# Side-chain substitutions in a minibinder against a VapB45-like antitoxin

The target was a putative antitoxin, a VapB45-like protein containing a DNA-binding helix-turn-helix domain.

Target sequence: MGTKAGRREDVRFDVPLYTQAEAARYLAMPESTFRTWARGYTRQRQGRRPVTGAPLVTYLRPANPQDPSIPFIGLAEGMFLSALRRANVPLQQIRPALELVREKLGVEHALASKRLYVVGAQLLWEVSESSDLDRDARYGARDLIVLRNGQYVFRQAVEQYLRRIEYAEDEFARRVHLPEYEVADVIADPLINFGQPFFQATGTPIEAVLSRHRAGEPIEDLAEDYGLPYDEVVEVVERHRRRAA

Starting minibinder sequence: SKVLKKYLRRFKVLLKGFKFPIKNYKYYYKPGYLLVAKESYKYRTNFYRRRFTKLYNKFIREAKQ

Folding the sequences together gives this model.
């Protein structure tokens, strides 16, 4: 719930925690792609109308470009989109349908709302059948619903996303388990360490482990010192070795 | 002295992690920003204090051997 009521701040929505680069990194995706989700885009075409896309995740314009601009809820919205991307859904094709579903749900931050999972498939079906709606929105909704290799694309993405989100009583995300990690359980929580990721097992920031590993300490020592499962430390180190290089 | 040199290096790395730059929240005048900062500094202080204590105790045990 953004600032519609105007009087109550909620740290999940109103406090920028991540740069666009950080958010993209935590979602294991290209920064340029995440930037189009956060800020939208306008692409000029020679001799034609510009192609535009509205923002898909919550973005809070920073005073300085290097300052954080993505609140926790924006990271959670990005997790849903990243699940679709991993399912090989071309987001540009389905963007009009997603924008219309957001409008029809009538809630701000719809992509981080539990309501998307309760009624989202039905809304996509209704959009795909509507004669009153934009052609691109109808075709985009059809692409989300229609089976590719025998499975419903939207439902599959939703189920994977649900396994990684803890919801508050207001049905919005409050804590996420980052999808980059399969063995390690790595959490982002807006009230812990400025939303920076930590191991669920002991509450250890992953940067505490990574900084010592960069300084030459062996993984075995780090796992013992922090009381972390060896396999979790291996995964976190390996995932960041490729990115940090 | 080899034990001491080993643990001095580890203390340095731990202290550097504690000093990791925390994002400048110039807007702490709002309750939401203040809450994030208060909880995050509480978390960092508790986490690193426990780590310094644990490392010191390990150093003392190893130095007595």
């Amino acid at each position: 719930m953004g600032t519609k009521a105007g009087r109550r701040e909620d740290v999940r929505f109103d406090v920028p925690l991540y740069t666009q680069a950080e958010a993209a990194r935590y979602l294991a995706m290209p920064e340029s792609t995440f930037r189009t989700w956060a800020r939208g885009y306008t692409r000029q075409r020679q001799g034609r109308r510009p192609v535009t896309g509205a923002p898909l995740v919550t973005y809070l314009r920073p005073a300085n470009p290097q300052d954080p601009s993505i609140p926790f809820i924006g990271l959670a919205e990005g997790m849903f989109l990243s699940a679709l991307r991993r399912a090989n859904v071309p987001l540009q094709q389905i963007r009009p349908a997603l924008e219309l579903v957001r409008e029809k749900l009538g809630v701000e931050h719809a992509l981080a709302s539990k309501r998307l999972y309760v009624v989202g498939a039905q809304l996509l079906w209704e959009v795909s059948e509507s004669s009153d709606l934009d052609r691109d929105a109808r075709y985009g909704a059809r692409d989300l619903i229609v089976l590719r290799n025998g499975q419903y694309v939207f439902r599959q993405a939703v189920e994977q996303y649900l396994r990684r989100i803890e919801y508050a009583e207001d049905e919005f995300a409050r804590r996420v388990h980052l999808p980059e990690y399969e063995v390690a359980d790595v959490i982002a929580d807006p009230l812990i360490n400025f939303g920076q990721p930590f191991f669920q097992a002991t509450g250890t920031p992953i940067e505490a482990v990574l900084s010592r590993h960069r300084a030459g300490e062996p993984i075995e020592d780090l796992a013992e010192d922090y009381g972390l499962p060896y396999d979790e430390v291996v995964e976190v180190v390996e995932r960041h070795r490729r990115r940090a290089a | 002295s080899k034990v001491l040199k080993k643990y001095l290096r580890r203390f340095k790395v731990l202290l550097k992690g504690f000093k990791f730059p925390i994002k400048n929240y110039k807007y702490y005048y709002k309750p939401g920003y203040l809450l994030v900062a208060k909880e995050s500094y509480k978390y960092r202080t508790n986490f690193y204090r426990r780590r310094f204590t644990k490392l010191y105790n390990k150093f003392i045990r190893e130095a007595k051997q």

The site on the target combined loops and helices. At one end, V11, V15, L191 and F194 offered a hydrophobic surface beside the polar N193. The site continued past G203, P205 and Y226 to a charged region, where R212 lay among the acidic E217, D221, E224 and D225.

The binder had 65 residues and two helices. Helix 2 supplied most of the starting interface, from L35 and V36 at the hydrophobic end to R51 and K54 at the charged end. Each design was compared with the incumbent, the best design up to that point. All structures and binding effects described here were predicted by computation, and none was measured experimentally.

## 1. Y25I and A37G

Together, Y25I and A37G had a strongly negative predicted effect. Binder Y25, in helix 1, had made no lasting contact, whereas A37, in helix 2, had rested against target F194. The mutant could not be placed reliably on the target. Glycine removes a methyl group and tends to destabilize helices, which may have contributed, but the two effects could not be separated.

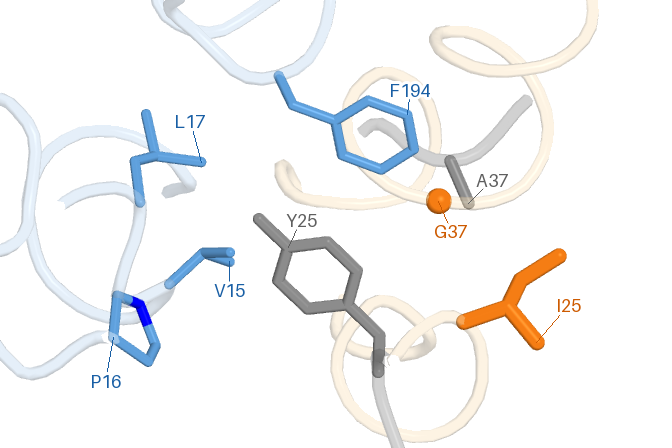
Y25I and A37G overlaid on the earlier pose, with old side chains in gray, new ones in orange and target V15, P16, L17 and F194 in blue. Each close-up shows one of several predicted models, with close polar atoms joined by dashes; the text follows the consensus of the predictions, so the two can differ.

## 2. R44N

R44N left predicted binding essentially unchanged and was not retained. At this helix 2 position, arginine and asparagine each formed a hydrogen bond with target N193. A short, neutral amide could apparently stand in for the long, charged side chain.

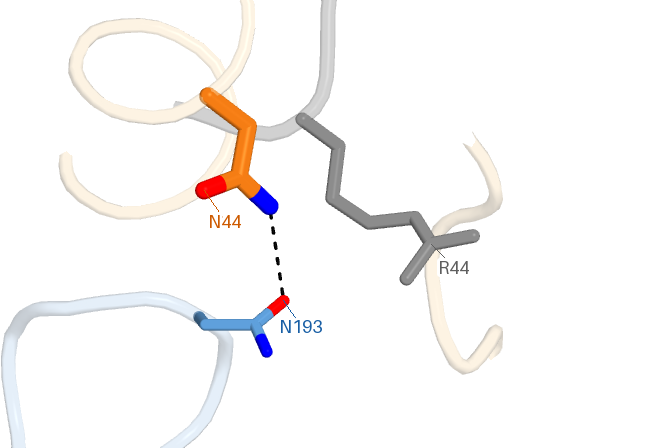
R44N beside target N193.

## 3. R44S

With R44S, computed binding went down sharply. The arginine had hydrogen-bonded to target N193, but the serine variant yielded no dependable model of the complex. Serine is short and a relatively poor helix former, although without a pose the cause remained uncertain.

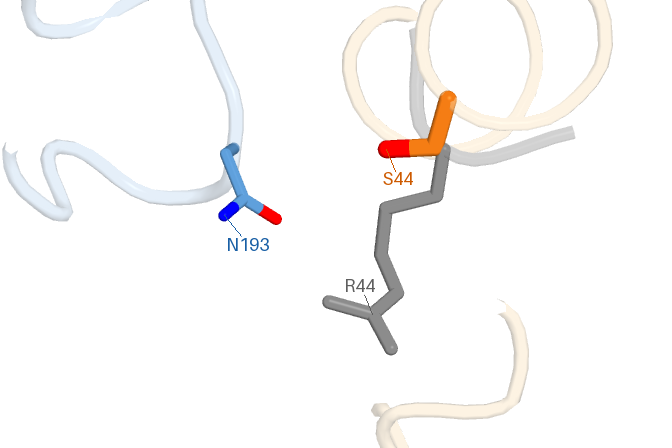
R44S superimposed on the earlier pose, with target N193.

## 4. V36I

Predicted affinity held roughly steady with V36I, and the incumbent stayed. In helix 2, valine had packed against target V11, V15 and F194; isoleucine kept these partners and also reached target L17. The hydrophobic patch thus seemed to have room for another carbon. Losses elsewhere, including the salt bridge from binder R10 to target D225, may have offset the added packing.

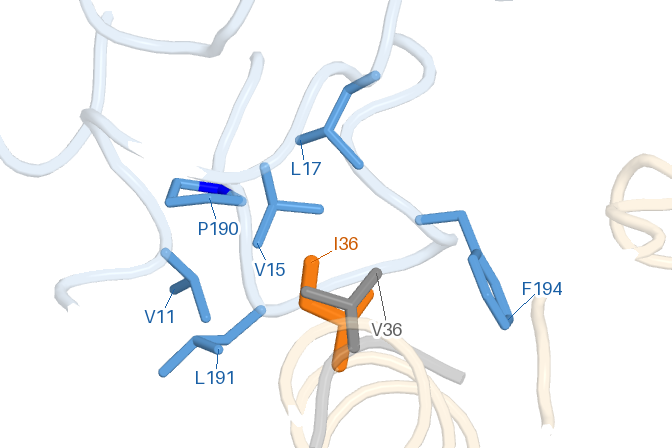
V36I among target V11, V15, L17 and F194.

## 5. Y25I and F47Y

The design combining Y25I and F47Y underperformed badly in silico. Binder Y25 had lacked a regular partner, while F47, in helix 2, had lain against target T204, P205 and Y226. No credible binding mode emerged for the mutant. Burying a new hydroxyl at position 47 could be costly, but Y25I had also been present in design 1 and was an equally plausible cause.

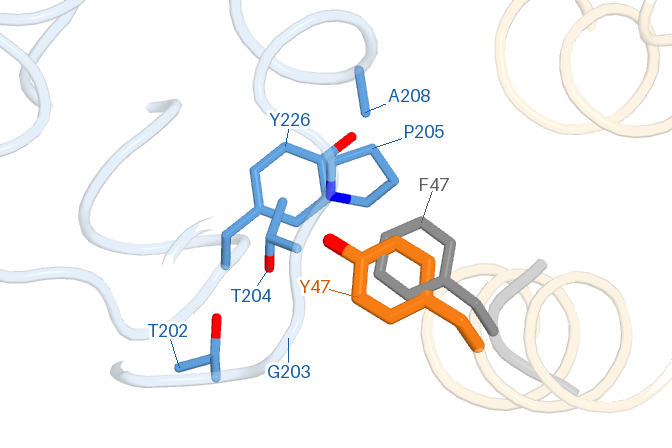
F47Y overlaid on the earlier pose, near target T204, P205, A208 and Y226.

## 6. R51K

Predicted affinity fell with R51K. The helix 2 arginine had packed against target Y226 and hydrogen-bonded to the backbone of D225, while lying near the like-charged R212. Lysine instead bonded to the backbone of target A201, and the binder shifted, losing the salt bridge between its R10 and target D225. Conserving the charge did not conserve the geometry.

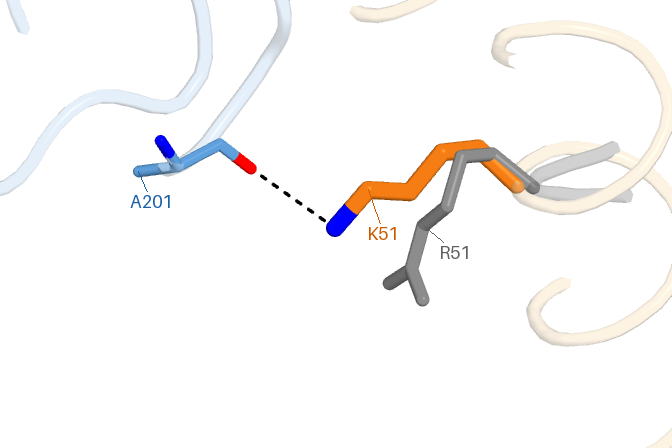
R51K near target A201, with the old binder superimposed on the new pose.

## 7. Y27F and Y41E

Y27F with Y41E greatly reduced predicted binding. Binder Y27, in helix 1, had only grazed target A63, whereas Y41, in helix 2, had leaned on target F194. The variant had no well-defined position on the target. A carboxylate beside the hydrophobic ring of F194 was a reasonable suspect, though neither mutation was tested alone.

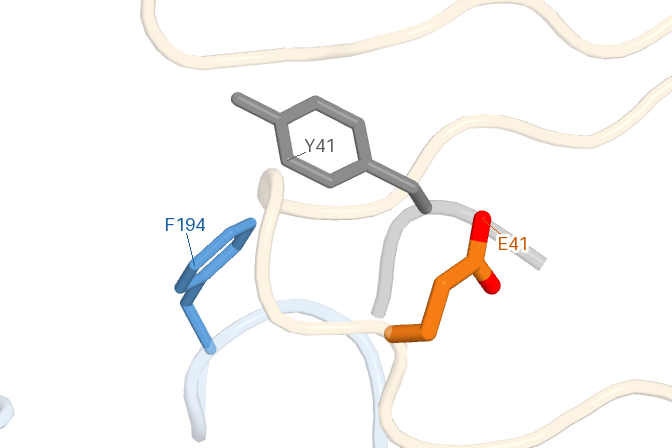
Y41E laid over the earlier pose, beside target F194.

## 8. Y43L

The predicted effect of Y43L was strongly negative. From helix 2, the tyrosine had packed against target I192, N193 and P205 and hydrogen-bonded to the backbone of G203. With leucine, the complex could not be modelled with confidence. Leucine is shorter and has neither ring nor hydroxyl, so hydrophobicity alone appeared insufficient here.

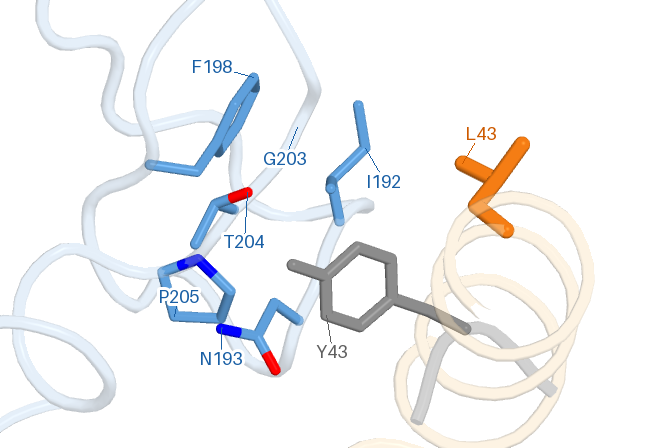
Y43L with target I192, N193, G203 and P205.

## 9. I22Y

I22Y made little difference to computed binding and was not carried forward. The helix 1 isoleucine had touched target F194, while tyrosine found no consistent partner. Binder F20 took up packing against F194, which may have compensated.

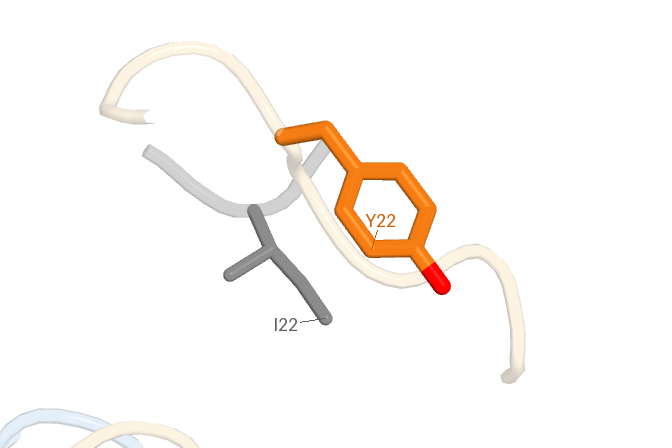
I22Y with the old binder laid over the new pose and no target residue near enough to draw.

## 10. R51S

Predicted affinity rose markedly with R51S, and this design became the incumbent. Serine gave up the arginine's hydrogen bond to the backbone of target D225 and only brushed Y226, but it also removed a positive charge from beside target R212. Binder K54 gained packing against D225, while binder R10 lost its salt bridge to that residue. Relief of repulsion or crowding probably outweighed the lost contacts, a reading consistent with the result for lysine, which was still long and cationic.

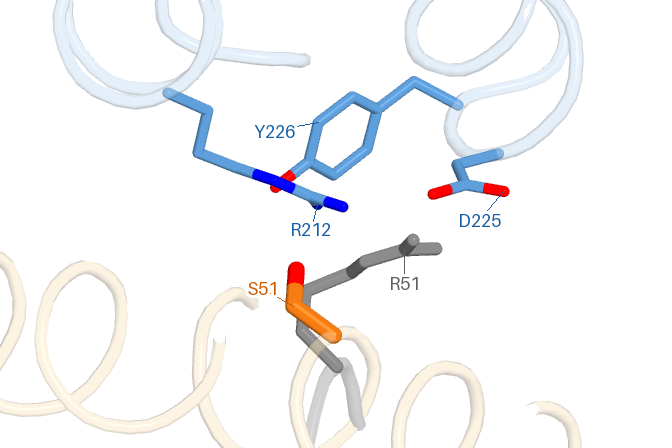
R51S with target R212, D225 and Y226.

## 11. S40E, R44E, S51N and L55V

Computed binding went down steeply when S40E, R44E, S51N and L55V were combined in helix 2. Binder S40 had hydrogen-bonded to the backbone of target N193 and F194, and R44 had bonded to N193 and packed against both. Binder S51 and L55 had made only glancing contact with target Y226 and R212, respectively. The mutant gave no trustworthy pose. The glutamates may have disrupted the close fit at the N193 loop, but no single mutation could be blamed.

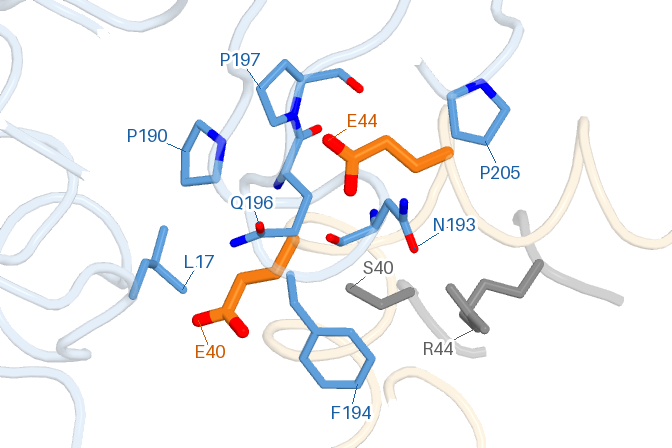
S40E and R44E overlaid on the earlier pose, near target P190, N193, F194 and Q196.

## 12. Y41L and R44A

The design carrying Y41L and R44A outperformed the incumbent in silico and replaced it. Both helix 2 positions drew back from the interface: L41 scarcely reached target F194, and A44 lost the hydrogen bond to target N193, keeping only marginal contact. Meanwhile helix 1 gained packing, with binder F20, N24 and Y27 meeting target Q196, F194 and D67, respectively.

Smaller, helix-favoring side chains may have let helix 1 settle against the target. Helix preference could also explain why alanine was accepted where serine was not, although the accompanying Y41L prevented a direct comparison.

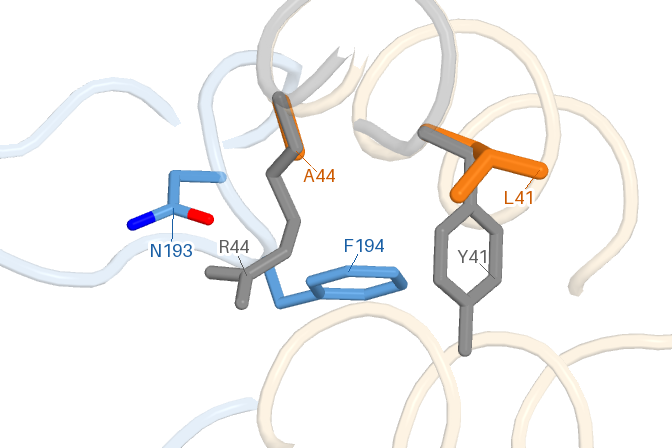
Y41L and R44A beside target N193 and F194.

## 13. Y43L

Introduced into the new incumbent, Y43L lowered predicted affinity severely. The tyrosine had still packed against target I192, N193 and P205 and bonded to the G203 backbone, and its replacement again left the binder without a reliable placement. The same result in two backgrounds suggested that this residue anchored helix 2.

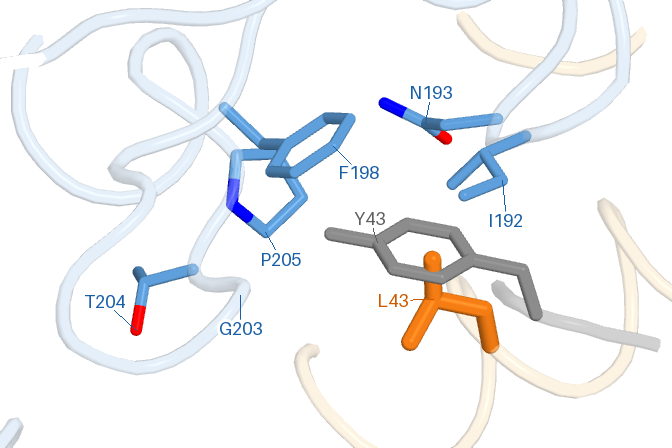
Y43L among target I192, N193, F198, G203 and P205.

## 14. L14I, F20K, P31K and A44N

Predicted binding was improved by L14I, F20K, P31K and A44N, and all four were carried forward. In helix 1, I14 packed against target R212, which leucine had only skimmed. Binder K20 lost the phenylalanine's contact with target Q196, and K31 lightly touched target D67 where proline had had no stable partner. In helix 2, N44 restored a hydrogen bond to target N193.

Elsewhere, binder Y27 gained a hydrogen bond to target D67 and binder K58 a salt bridge to target E224, although some packing against target L191 and P205 was lost. The added polar contacts may have helped, but the gain could be credited only to the group.

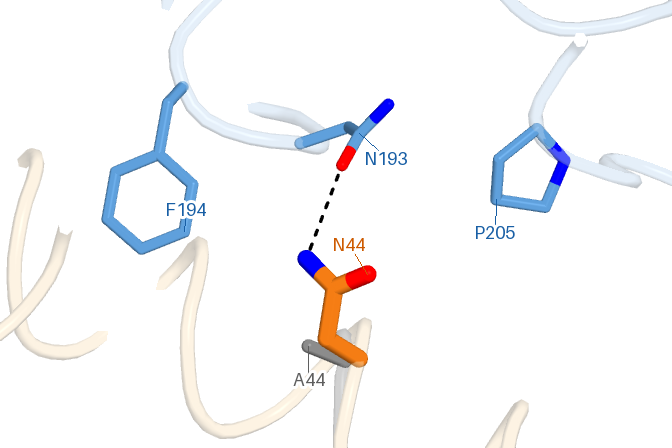
A44N with target N193, F194 and P205.

## 15. R9Y, R10K, Y28K and L55E

R9Y, R10K, Y28K and L55E had a large negative predicted effect. In helix 1, Y28 had packed against target V15, L17 and F194 and hydrogen-bonded to the P16 backbone; lysine kept none of this. Binder R10 had formed salt bridges with target E217 and D221, whereas K10 retained only E217 and lay near the positive R212. Binder Y9 packed against target A215, which arginine had hardly reached.

In helix 2, E55 turned a faint contact with target R212 into a salt bridge, but approached the acidic E217 and D225. The pose also moved. Lost aromatic packing and new repulsions were both plausible causes.

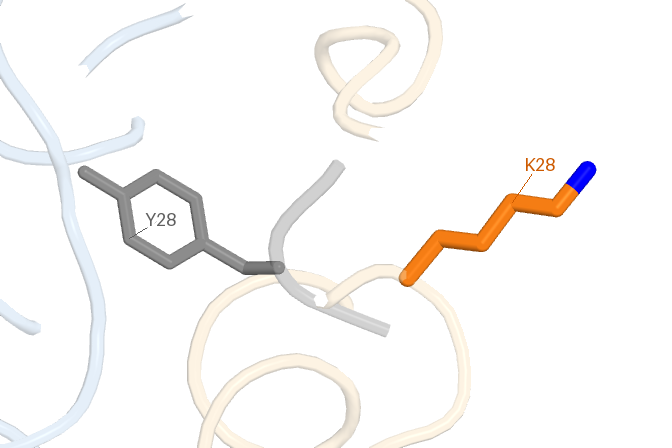
Y28K with the old binder superimposed on the new pose and no target residue close enough to show.

## 16. V13Y and S40W

With V13Y and S40W, computed binding went down substantially. In helix 1, Y13 kept the valine's contact with target S211 but exchanged R212 for A215. In helix 2, W40 still packed against target N193 and F194 but lacked the serine's hydrogen bonds to their backbone. Bonds from binder Y27 to target D67 and from binder S51 to target Y226 also disappeared. A bulky ring probably could not replace a closely fitted hydroxyl, though V13Y may have contributed.

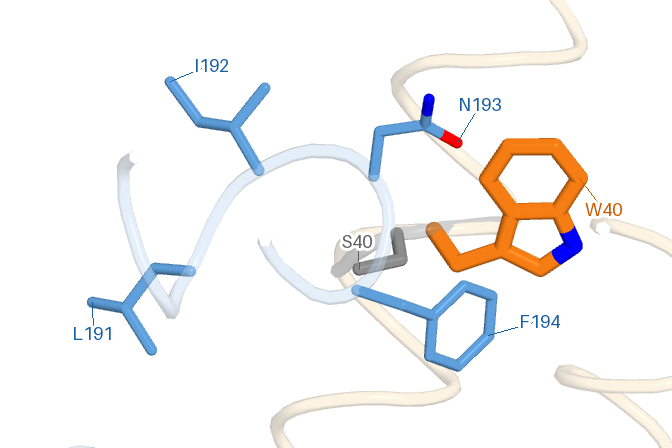
S40W beside target L191, I192, N193 and F194.

## The resulting design and the preferences of the site

Design 14 was the best overall and far outperformed the starting binder in silico. Its net mutations were L14I, F20K, P31K, Y41L, R44N and R51S.

Final sequence: SKVLKKYLRRFKVILKGFKKPIKNYKYYYKKGYLLVAKESLKYNTNFYRRSFTKLYNKFIREAKQ

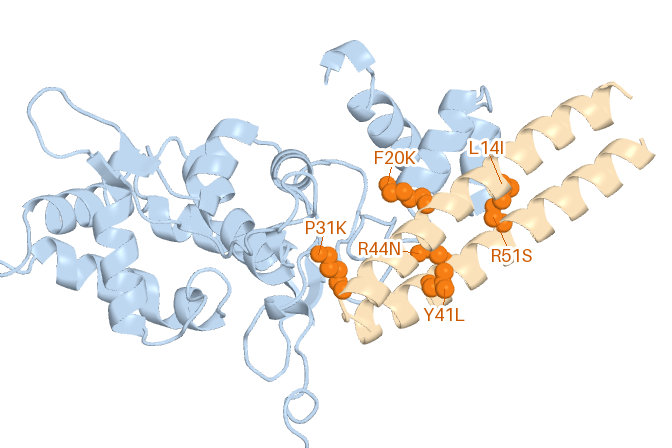
The final complex, with the target in pale blue, the binder in pale orange and side chains that differ from the start as orange spheres.

The predictions favored a binder that met the target's loops with both packing and hydrogen bonds to their backbone. The evidence was clearest for tyrosine at binder position 43. Combined mutations also pointed, less directly, to a small hydroxyl at 40, tyrosine at 28 and phenylalanine at 47. Aliphatic residues at binder positions 35 and 36 covered the hydrophobic patch, with valine and isoleucine about equal at 36. Position 44 accepted arginine or asparagine, or alanine alongside L41, so its hydrogen bond appeared dispensable in at least one setting.

At the charged end, the predictions favored a small, neutral serine at binder position 51, near target R212 and Y226. Binder V13 and I14 packed against R212, while binder R10 and K58 paired with the surrounding acids. The models argued against a long cation at 51, leucine at 43 and serine at 44. With less certainty, they also disfavored bulky or acidic residues at 40, glutamate at 41, lysine at 28 and isoleucine at 25.